The target was 50S ribosomal protein L7/L12 from Actinomycetes, or possibly a single domain of it, and the binder was an antibody Fv.

Target sequence: MADEYFLLVCDDVPHDVVLTDPGTRTLDVVHVIRRLTGLSLWHSKVLAVQVPAVILAGVPQEDAESAVTALRDAGAQAEARQQPEPDLLKP

Starting antibody: VH: EVQLVESGGGLVKPGGSLRLSCAASGFTFSSAYMHWVRQAPGKGLEWVSSISGISGTTYYADSVKGRFTISRDNSGNSLFLQMNSLRVEDTAVYYCARNYITIPYPSKNPKRLNWGQGTLVTVSS VL: QSVLTQTPSASGTPGQRVTISCSGSRSNIGSLRVYWFQQFPGAAPQLLIYRNNQRSSGVPARFSGSKSDTSASLAISGLRSEDEAHYYCAAGDKSKKQSVFGGGTKVTVL

Computed backbone of the complex, before any changes:
Amino acid sequence: MADEYFLLVCDDVPHDVVLTDPGTRTLDVVHVIRRLTGLSLWHSKVLAVQVPAVILAGVPQEDAESAVTALRDAGAQAEARQQPEPDLLKP
Amino acid sequence: EVQLVESGGGLVKPGGSLRLSCAASGFTFSSAYMHWVRQAPGKGLEWVSSISGISGTTYYADSVKGRFTISRDNSGNSLFLQMNSLRVEDTAVYYCARNYITIPYPSKNPKRLNWGQGTLVTVSS
Amino acid sequence: QSVLTQTPSASGTPGQRVTISCSGSRSNIGSLRVYWFQQFPGAAPQLLIYRNNQRSSGVPARFSGSKSDTSASLAISGLRSEDEAHYYCAAGDKSKKQSVFGGGTKVTVL
């Protein structure tokens, strides 16, 4: 599983960036995904066509909102979804 | 492997300025959340400043607001701390540190918090 | 001067359990996640525990973290000589929009 290390700075409930629809300008969306994630063009294409897709996980709210804006500007539908707090009673 | 190398420390008089650099490699720097943390000789850790990767939002400790500026050059994989109006109490080892952004696919980016080895800043007459 | 309060020292003999406390407030530990760092003499700090109770990669199971209300604890069971180090707690602070650290606890192995 992915290990998430996150030292919260401010209002830092982690958010996920979810692509729900790549829209009609799929190549523009793929390039945004590549810029945001650092993934290869191929893996970015996979994310763009396998919606709903988590593009980024566990990022600060302002970064999630910026990423959603970039995806929407490229013609996609995307959301910033707040992660639930971890359960302190479980390991 | 992830490497963070701080530089730019040295001896400076009170009121002076220094610019610290942190050269980063082994991860996707442009999306990484970056920090400066300092440790005065014989004392504990003190958070100084942070900058987010995507939005570029900056945060500062009260003790440095208005005097220090964090910045980054994503094309050059570098983090900076411009320190102005230095005071004796700014004397410390300054560490560069990163958080990472989790992505859904396997990646060559290591998934842990990393610290550099630090650069010493001495503010003394 | 540290925002989070830690006891300055703790000690034990090999094999004992040592517990380190970290006290904060509702705006930090009470609302956000706690992290623990281990620092050996002459070295940079390294992440030990993240998100209250998750061990970082390579950290032995004898290290465990917990939190309750506005306080957090790090426990070292089966203490070994290589555990002698400084330990720092950290968290974000919602009201300050900052990261905050404890003053550190020196663990001595007798």

The site combined a loop near the target's N-terminus (Asp3 to Cys10), a largely hydrophobic patch around Leu39 and Leu47, a helix carrying Glu62 and Asp63, and the C-terminal tail.

Numbering runs sequentially along each chain, and residues without a heavy-chain or light-chain label are the target's. Every structure and outcome here was a model's prediction, with none checked by experiment. Each step modified the best design so far, called the baseline.

## Step 1: Heavy-chain Y100K and K111H

Both substitutions fell in CDR-H3. Heavy-chain Tyr100 had rested against Asp3, Glu4 and Tyr5, hydrogen bonding to the Glu4 backbone, while heavy-chain Lys111 touched Asp3. Predicted binding was judged equivalent to the baseline, which stayed.

The new lysine formed a salt bridge with Asp3, and the histidine only grazed Tyr5. Gaining a charge pair may have offset losing the ring's contacts.

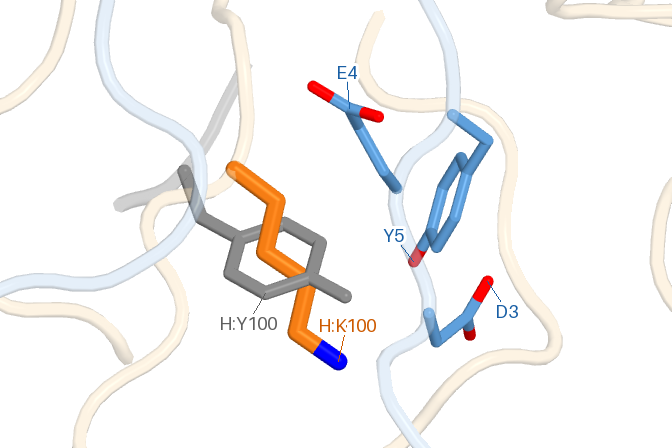
Heavy-chain Y100K beside Asp3, Glu4 and Tyr5, with the old side chain gray, the new one orange and target residues blue. Throughout, dashed lines are the polar contacts of just the one model drawn; only those that persist from model to model count as bonds in the text.

## Step 2: Light-chain S31Y and Y50F

Light-chain Ser31, in CDR-L1, had no steady contact, while light-chain Tyr50, in the framework, lay against Glu4 and Tyr5. Afterward, predicted affinity was about the same, and neither substitution was kept.

The new tyrosine also stayed clear of the target. The phenylalanine held on to Glu4 but not Tyr5, suggesting that the missing hydroxyl mattered little.

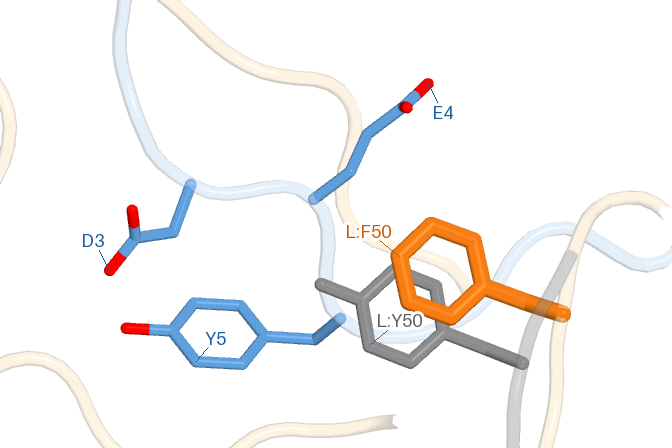
Light-chain Y50F with the target's Asp3, Glu4 and Tyr5.

## Step 3: Heavy-chain Y105L, light-chain R33S and S56G

Heavy-chain Tyr105, in CDR-H3, had covered Leu39, His43, Val46 and Leu47. Light-chain Arg33 brushed Asp12, Pro14, Glu85 and Pro86, and light-chain Ser56 had no lasting contact. The set was predicted to be neutral for binding, so the baseline stood.

The smaller leucine reached only Leu39 and His43, and the glycine touched nothing. The new serine hydrogen bonded to Asp12, perhaps compensating for the reduced coverage.

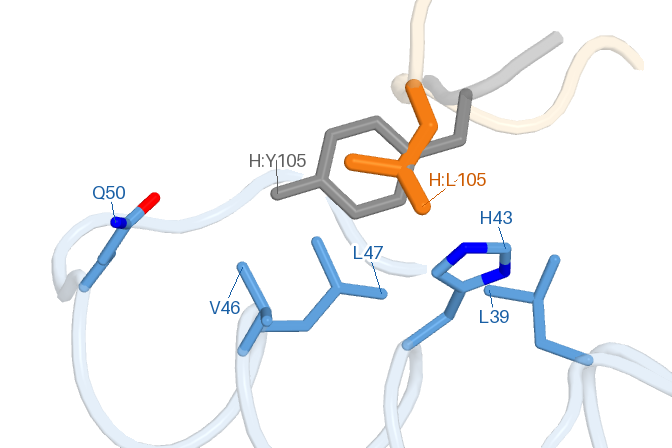
Heavy-chain Y105L among Leu39, His43, Val46, Leu47 and Gln50.

## Step 4: Heavy-chain I54R and Y100S

Heavy-chain Ile54, in CDR-H2, had nestled against Leu36, Asp63 and Ser66, its backbone hydrogen bonding to Asp63. Heavy-chain Tyr100 lined Asp3 through Tyr5. The variant underperformed the baseline in the prediction and was dropped.

It could not be placed reliably on the target, so its contacts were unknown. A long, charged arginine may have fitted poorly beside Leu36, though the loss of the tyrosine ring could also have been responsible.

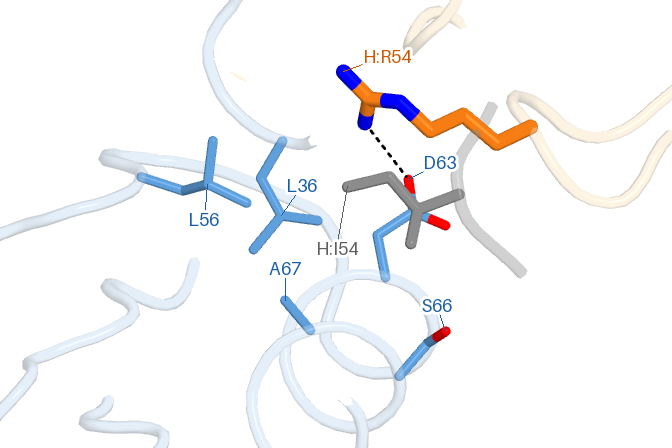
Heavy-chain I54R with Leu36, Leu56, Asp63, Ser66 and Ala67.

## Step 5: Heavy-chain S50V, Y59M and Y100M

In CDR-H2, heavy-chain Ser50 had skimmed Val9, and heavy-chain Tyr59 leaned on Val9 and Cys10. Heavy-chain Tyr100 still bordered Asp3 through Tyr5. Predicted affinity was lost, and the baseline remained.

No dependable binding arrangement emerged. All three substitutions removed a hydroxyl and two replaced rings with flexible chains, but no contacts were available to show which mattered.

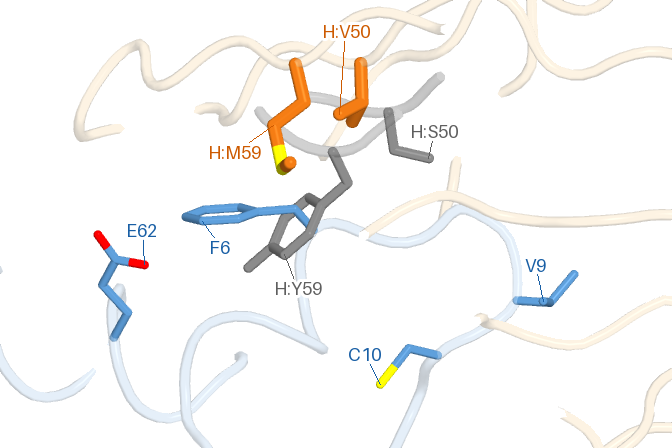
Heavy-chain Y59M and S50V near Phe6, Val9, Cys10 and Glu62.

## Step 6: Heavy-chain R112I and light-chain S99M

Heavy-chain Arg112, in CDR-H3, had no steady partner, while light-chain Ser99, in CDR-L3, hydrogen bonded to the Leu8 backbone. The comparison predicted equivalent binding, and the pair was left behind.

The isoleucine settled against Glu4 and Phe6, while the methionine lost touch with the target. New nonpolar contact plausibly balanced the missing hydrogen bond.

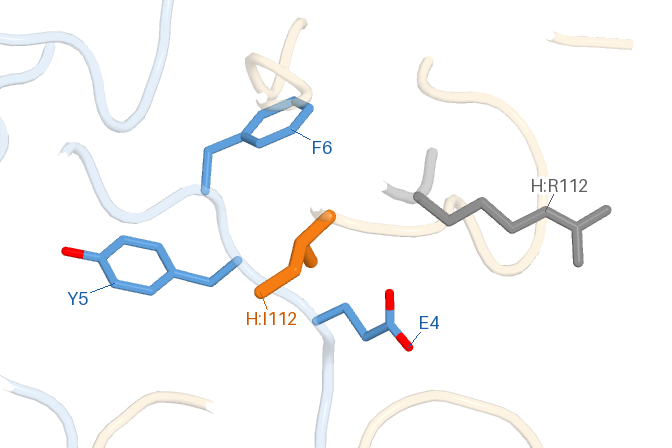
Heavy-chain R112I alongside Glu4, Tyr5 and Phe6.

## Step 7: Heavy-chain Y59K and N99W, light-chain Y35M

Heavy-chain Tyr59 had contacted Val9 and Cys10, and heavy-chain Asn99, in CDR-H3, touched Phe6. Light-chain Tyr35, in CDR-L1, met Phe6 and Leu7. This variant's predicted binding was judged better, making it the new baseline.

The pose shifted, with both tryptophan and methionine against Leu8 and the lysine only brushing Cys10 and Asp11. Enclosing a leucine between nonpolar side chains may have helped, although no substitution could be credited alone.

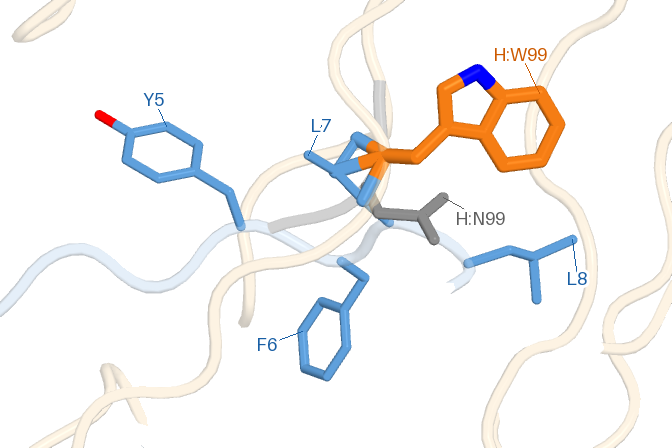
Heavy-chain N99W next to Tyr5, Phe6, Leu7 and Leu8.

## Step 8: Heavy-chain W99N and Y100P, light-chain N53I

Heavy-chain Trp99 had pressed on Leu8, and heavy-chain Tyr100 now lay by Leu7 and Gly58. Light-chain Asn53, in CDR-L2, had no stable contact. After these substitutions, predicted affinity was higher, and all three were carried forward.

The pose moved again. The restored asparagine hydrogen bonded to the Phe6 backbone and touched Phe6 and Leu7, while the proline sat against Phe6. The isoleucine met Leu89, Lys90 and Pro91. Proline may have stiffened CDR-H3 in a useful shape while isoleucine gave the tail a hydrophobic resting place.

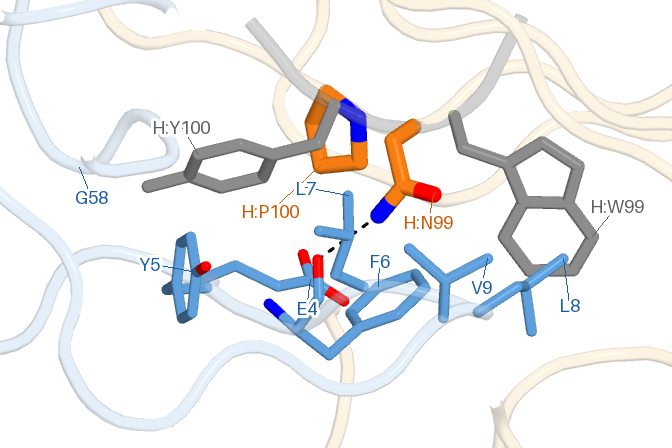
Heavy-chain Y100P and W99N with Glu4 through Val9 and Gly58.

## Step 9: Heavy-chain S31D and P104V, light-chain I53V

Heavy-chain Ser31, in CDR-H1, had hydrogen bonded to the Leu36 backbone. Heavy-chain Pro104, in CDR-H3, touched Leu47 and Val54, and light-chain Ile53 spanned Leu89 through Pro91. The combination was predicted to be detrimental and was discarded.

The aspartate lost the hydrogen bond, the heavy-chain valine exchanged Leu47 for Met1, and the light-chain valine retained only Pro91. Several small losses of fit may have added up.

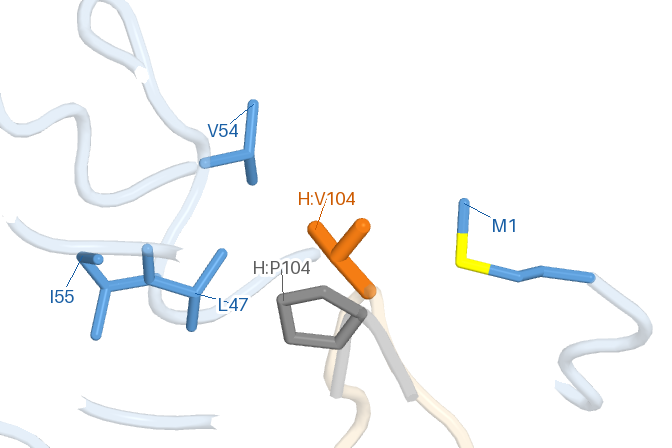
Heavy-chain P104V with Met1, Leu47, Val54 and Ile55.

## Step 10: Heavy-chain S52T, I54V and N99L

In CDR-H2, heavy-chain Ser52 had hydrogen bonded to Asp63, and heavy-chain Ile54 touched Leu36, Asp63, Ser66 and Ala67. Heavy-chain Asn99 bonded to the Phe6 backbone. The variant fell far short of the baseline in predicted binding and was rejected.

Its position on the target was too uncertain to read contacts from. Leucine cannot make asparagine's side-chain hydrogen bonds, but even the conservative CDR-H2 substitutions could have disturbed a close fit.

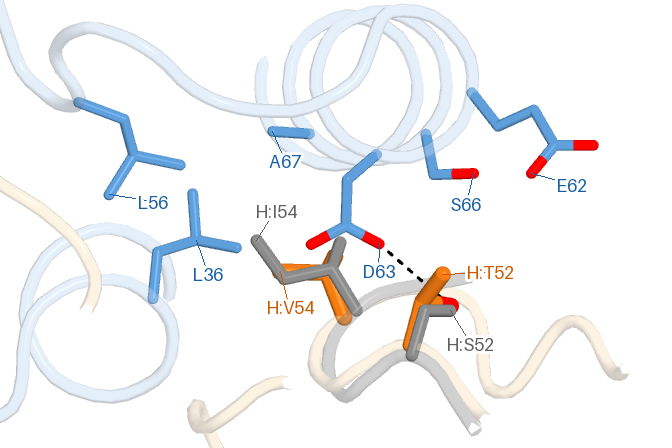
Heavy-chain I54V and S52T near Leu36, Leu56, Glu62, Asp63, Ser66 and Ala67.

## Step 11: Heavy-chain Y105L and R112V, light-chain I53W

Heavy-chain Tyr105 had covered Leu39, His43, Val46 and Leu47, heavy-chain Arg112 grazed Glu4, and light-chain Ile53 held the tail. Predicted affinity fell, leaving the baseline unchanged.

The valine contacted Glu4, but the leucine merely brushed Leu47 and the tryptophan kept only Lys90. Heavy-chain Y105L had been tolerated in step 3, so its cost may have depended on context, or the bulky tryptophan may have been the problem.

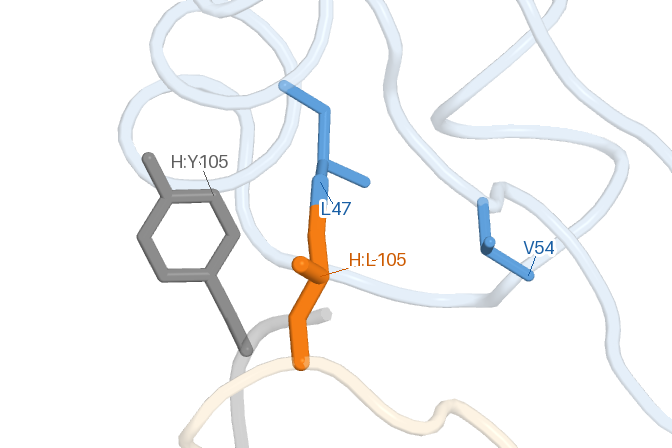
Heavy-chain Y105L near Leu47 and Val54, with the old binder overlaid on the new pose.

## Step 12: Heavy-chain I103V and light-chain Q54R

Heavy-chain Ile103, in CDR-H3, had rested on Thr37 and Leu39, while light-chain Gln54, in CDR-L2, skimmed Lys90 and Pro91. The predicted comparison came out better, and this became the baseline.

The valine kept both partners, and the arginine lay against Pro91. Firmer contact with the tail may have helped, as might a positive charge near the C-terminus, but the two substitutions were not tested separately.

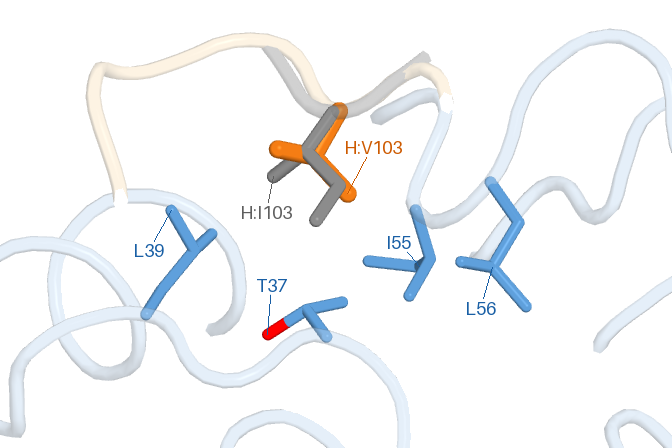
Heavy-chain I103V with Thr37, Leu39, Ile55 and Leu56.

## Step 13: Heavy-chain H35I, N99Y and T102S

Heavy-chain His35, in CDR-H1, had touched Leu8. Heavy-chain Asn99 contacted Leu7 and bonded to the backbone of Phe6 and Leu8, while heavy-chain Thr102 met Asp3 and paired with the Ala57 backbone. Predicted binding was judged far worse, and the variant was set aside.

The isoleucine and serine preserved their contacts, and the tyrosine hydrogen bonded along the backbone from Tyr5 to Leu7. However, heavy-chain Pro100 and Leu113 lost Phe6, and heavy-chain Tyr33 lost Leu7. The ring may have made its own contacts at its neighbors' expense.

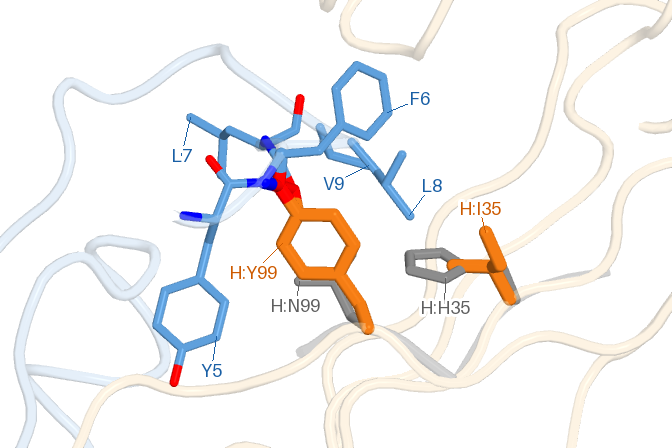
Heavy-chain N99Y and H35I beside Tyr5 through Val9.

## Step 14: Heavy-chain L113E, light-chain I53S and S99A

Heavy-chain Leu113, in CDR-H3, had leaned on Phe6 and light-chain Ile53 on Pro91, while light-chain Ser99 bonded to the Leu8 backbone. Afterward, predicted affinity was much lower, so the baseline stayed.

Neither glutamate nor serine held a steady contact, and the alanine touched Leu8 without the hydrogen bond. Putting polar side chains opposite nonpolar rings was a likely cost.

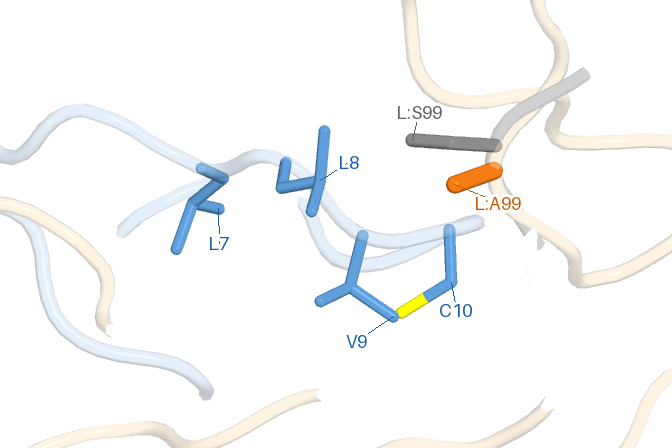
Light-chain S99A with Leu7, Leu8, Val9 and Cys10.

## Step 15: Heavy-chain L113N and light-chain D93I

Heavy-chain Leu113 had contacted Phe6, and light-chain Asp93, in CDR-L3, only brushed Cys10. The pair was predicted to be strongly detrimental and was not adopted.

Neither replacement engaged the target. Together with step 14, this suggested that Phe6 needed a hydrophobic partner here, although the light-chain substitution might also have unsettled its own loop.

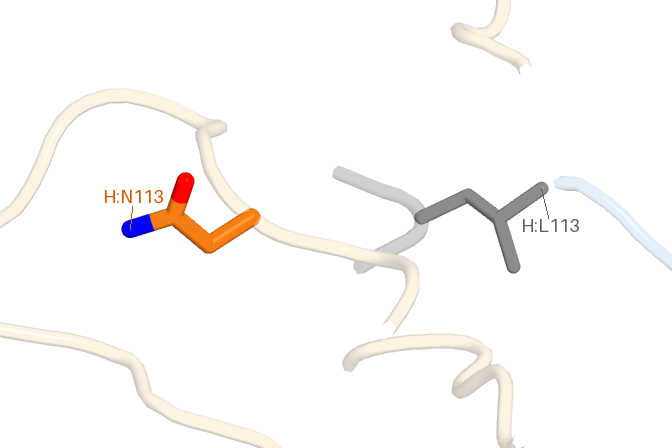
Heavy-chain L113N, with the old binder overlaid on the new pose and no target residue near enough to draw.

## Step 16: Heavy-chain K59Y and P100Y

These substitutions restored two starting tyrosines. Heavy-chain Lys59 had grazed Val9 and Glu62, and heavy-chain Pro100 sat against Phe6. The variant was predicted to underperform the baseline by a wide margin and was dropped.

The pose shifted. Heavy-chain Tyr59 touched Cys10 and hydrogen bonded to Glu62, but heavy-chain Tyr100 only skimmed Tyr5, and CDR-H3 lost contacts with Leu39 and Val46. New CDR-H2 backbone bonds to Asp63 apparently could not offset the lost hydrophobic fit.

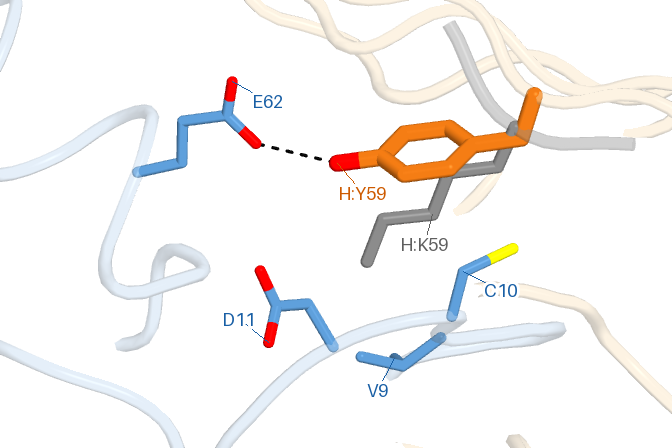
Heavy-chain K59Y near Val9, Cys10, Asp11 and Glu62.

## Step 17: Heavy-chain S55K, Y105P and R112F

Heavy-chain Ser55, in CDR-H2, had touched Glu62 and hydrogen bonded to Asp63. Heavy-chain Tyr105 covered the patch around Leu39 and Leu47, and heavy-chain Arg112 brushed Glu4. Much predicted affinity was lost, and the baseline remained.

The lysine stayed beside both acidic residues but bonded only through its backbone. The proline just grazed His43, and the phenylalanine found no steady partner. As the pose shifted, heavy-chain Asn99 lost its hold on Phe6 and Leu7, so reshaping CDR-H3 may have disrupted several anchors together.

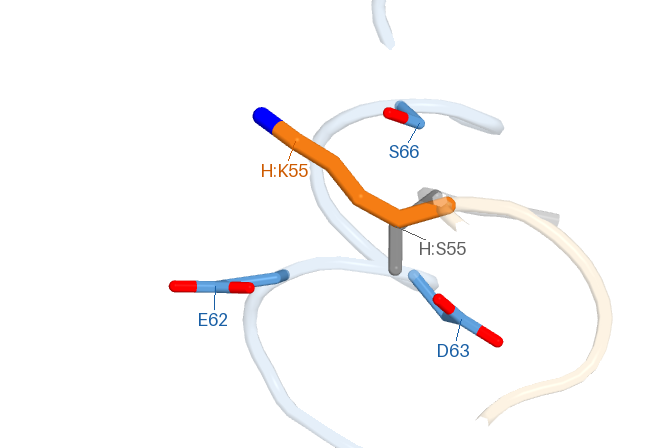
Heavy-chain S55K beside Glu62, Asp63 and Ser66.

## The resulting design and what the target favored

The best design came from step 12. It carried heavy-chain Y59K, Y100P and I103V with light-chain Y35M, N53I and Q54R. Its predicted binding was far better than at the start, with moderate confidence in the modelled interface.

Final antibody: VH: EVQLVESGGGLVKPGGSLRLSCAASGFTFSSAYMHWVRQAPGKGLEWVSSISGISGTTKYADSVKGRFTISRDNSGNSLFLQMNSLRVEDTAVYYCARNPITVPYPSKNPKRLNWGQGTLVTVSS VL: QSVLTQTPSASGTPGQRVTISCSGSRSNIGSLRVMWFQQFPGAAPQLLIYRNIRRSSGVPARFSGSKSDTSASLAISGLRSEDEAHYYCAAGDKSKKQSVFGGGTKVTVL

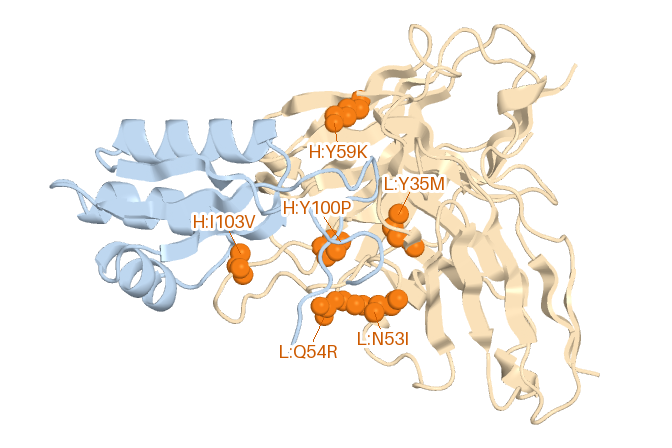
The whole final complex, with the target pale blue, the binder pale orange and side chains that differ from the start as orange spheres.

Because substitutions always came in groups, lessons about single positions remained inferences. The predictions favored surrounding Phe6 through Leu8 with nonpolar side chains, notably heavy-chain Pro100 and Leu113 and light-chain Met35, while heavy-chain Asn99 and light-chain Ser99 hydrogen bonded to that stretch of backbone.

On the patch around Leu39, they favored compact heavy-chain Val103 and Pro104 beside the broad ring of heavy-chain Tyr105. Asp63 suited the small hydroxyl side chains of heavy-chain Ser52 and Ser55, with heavy-chain Ile54 reaching Leu36. The tail was best served by a medium-sized hydrophobe, light-chain Ile53, next to light-chain Arg54.

The predictions argued against polar replacements for heavy-chain Leu113, against replacing heavy-chain Ile54 or light-chain Ile53, and against leucine or tyrosine at heavy-chain position 99. Extra hydrogen bonds did not rescue variants that had loosened their hold on Phe6.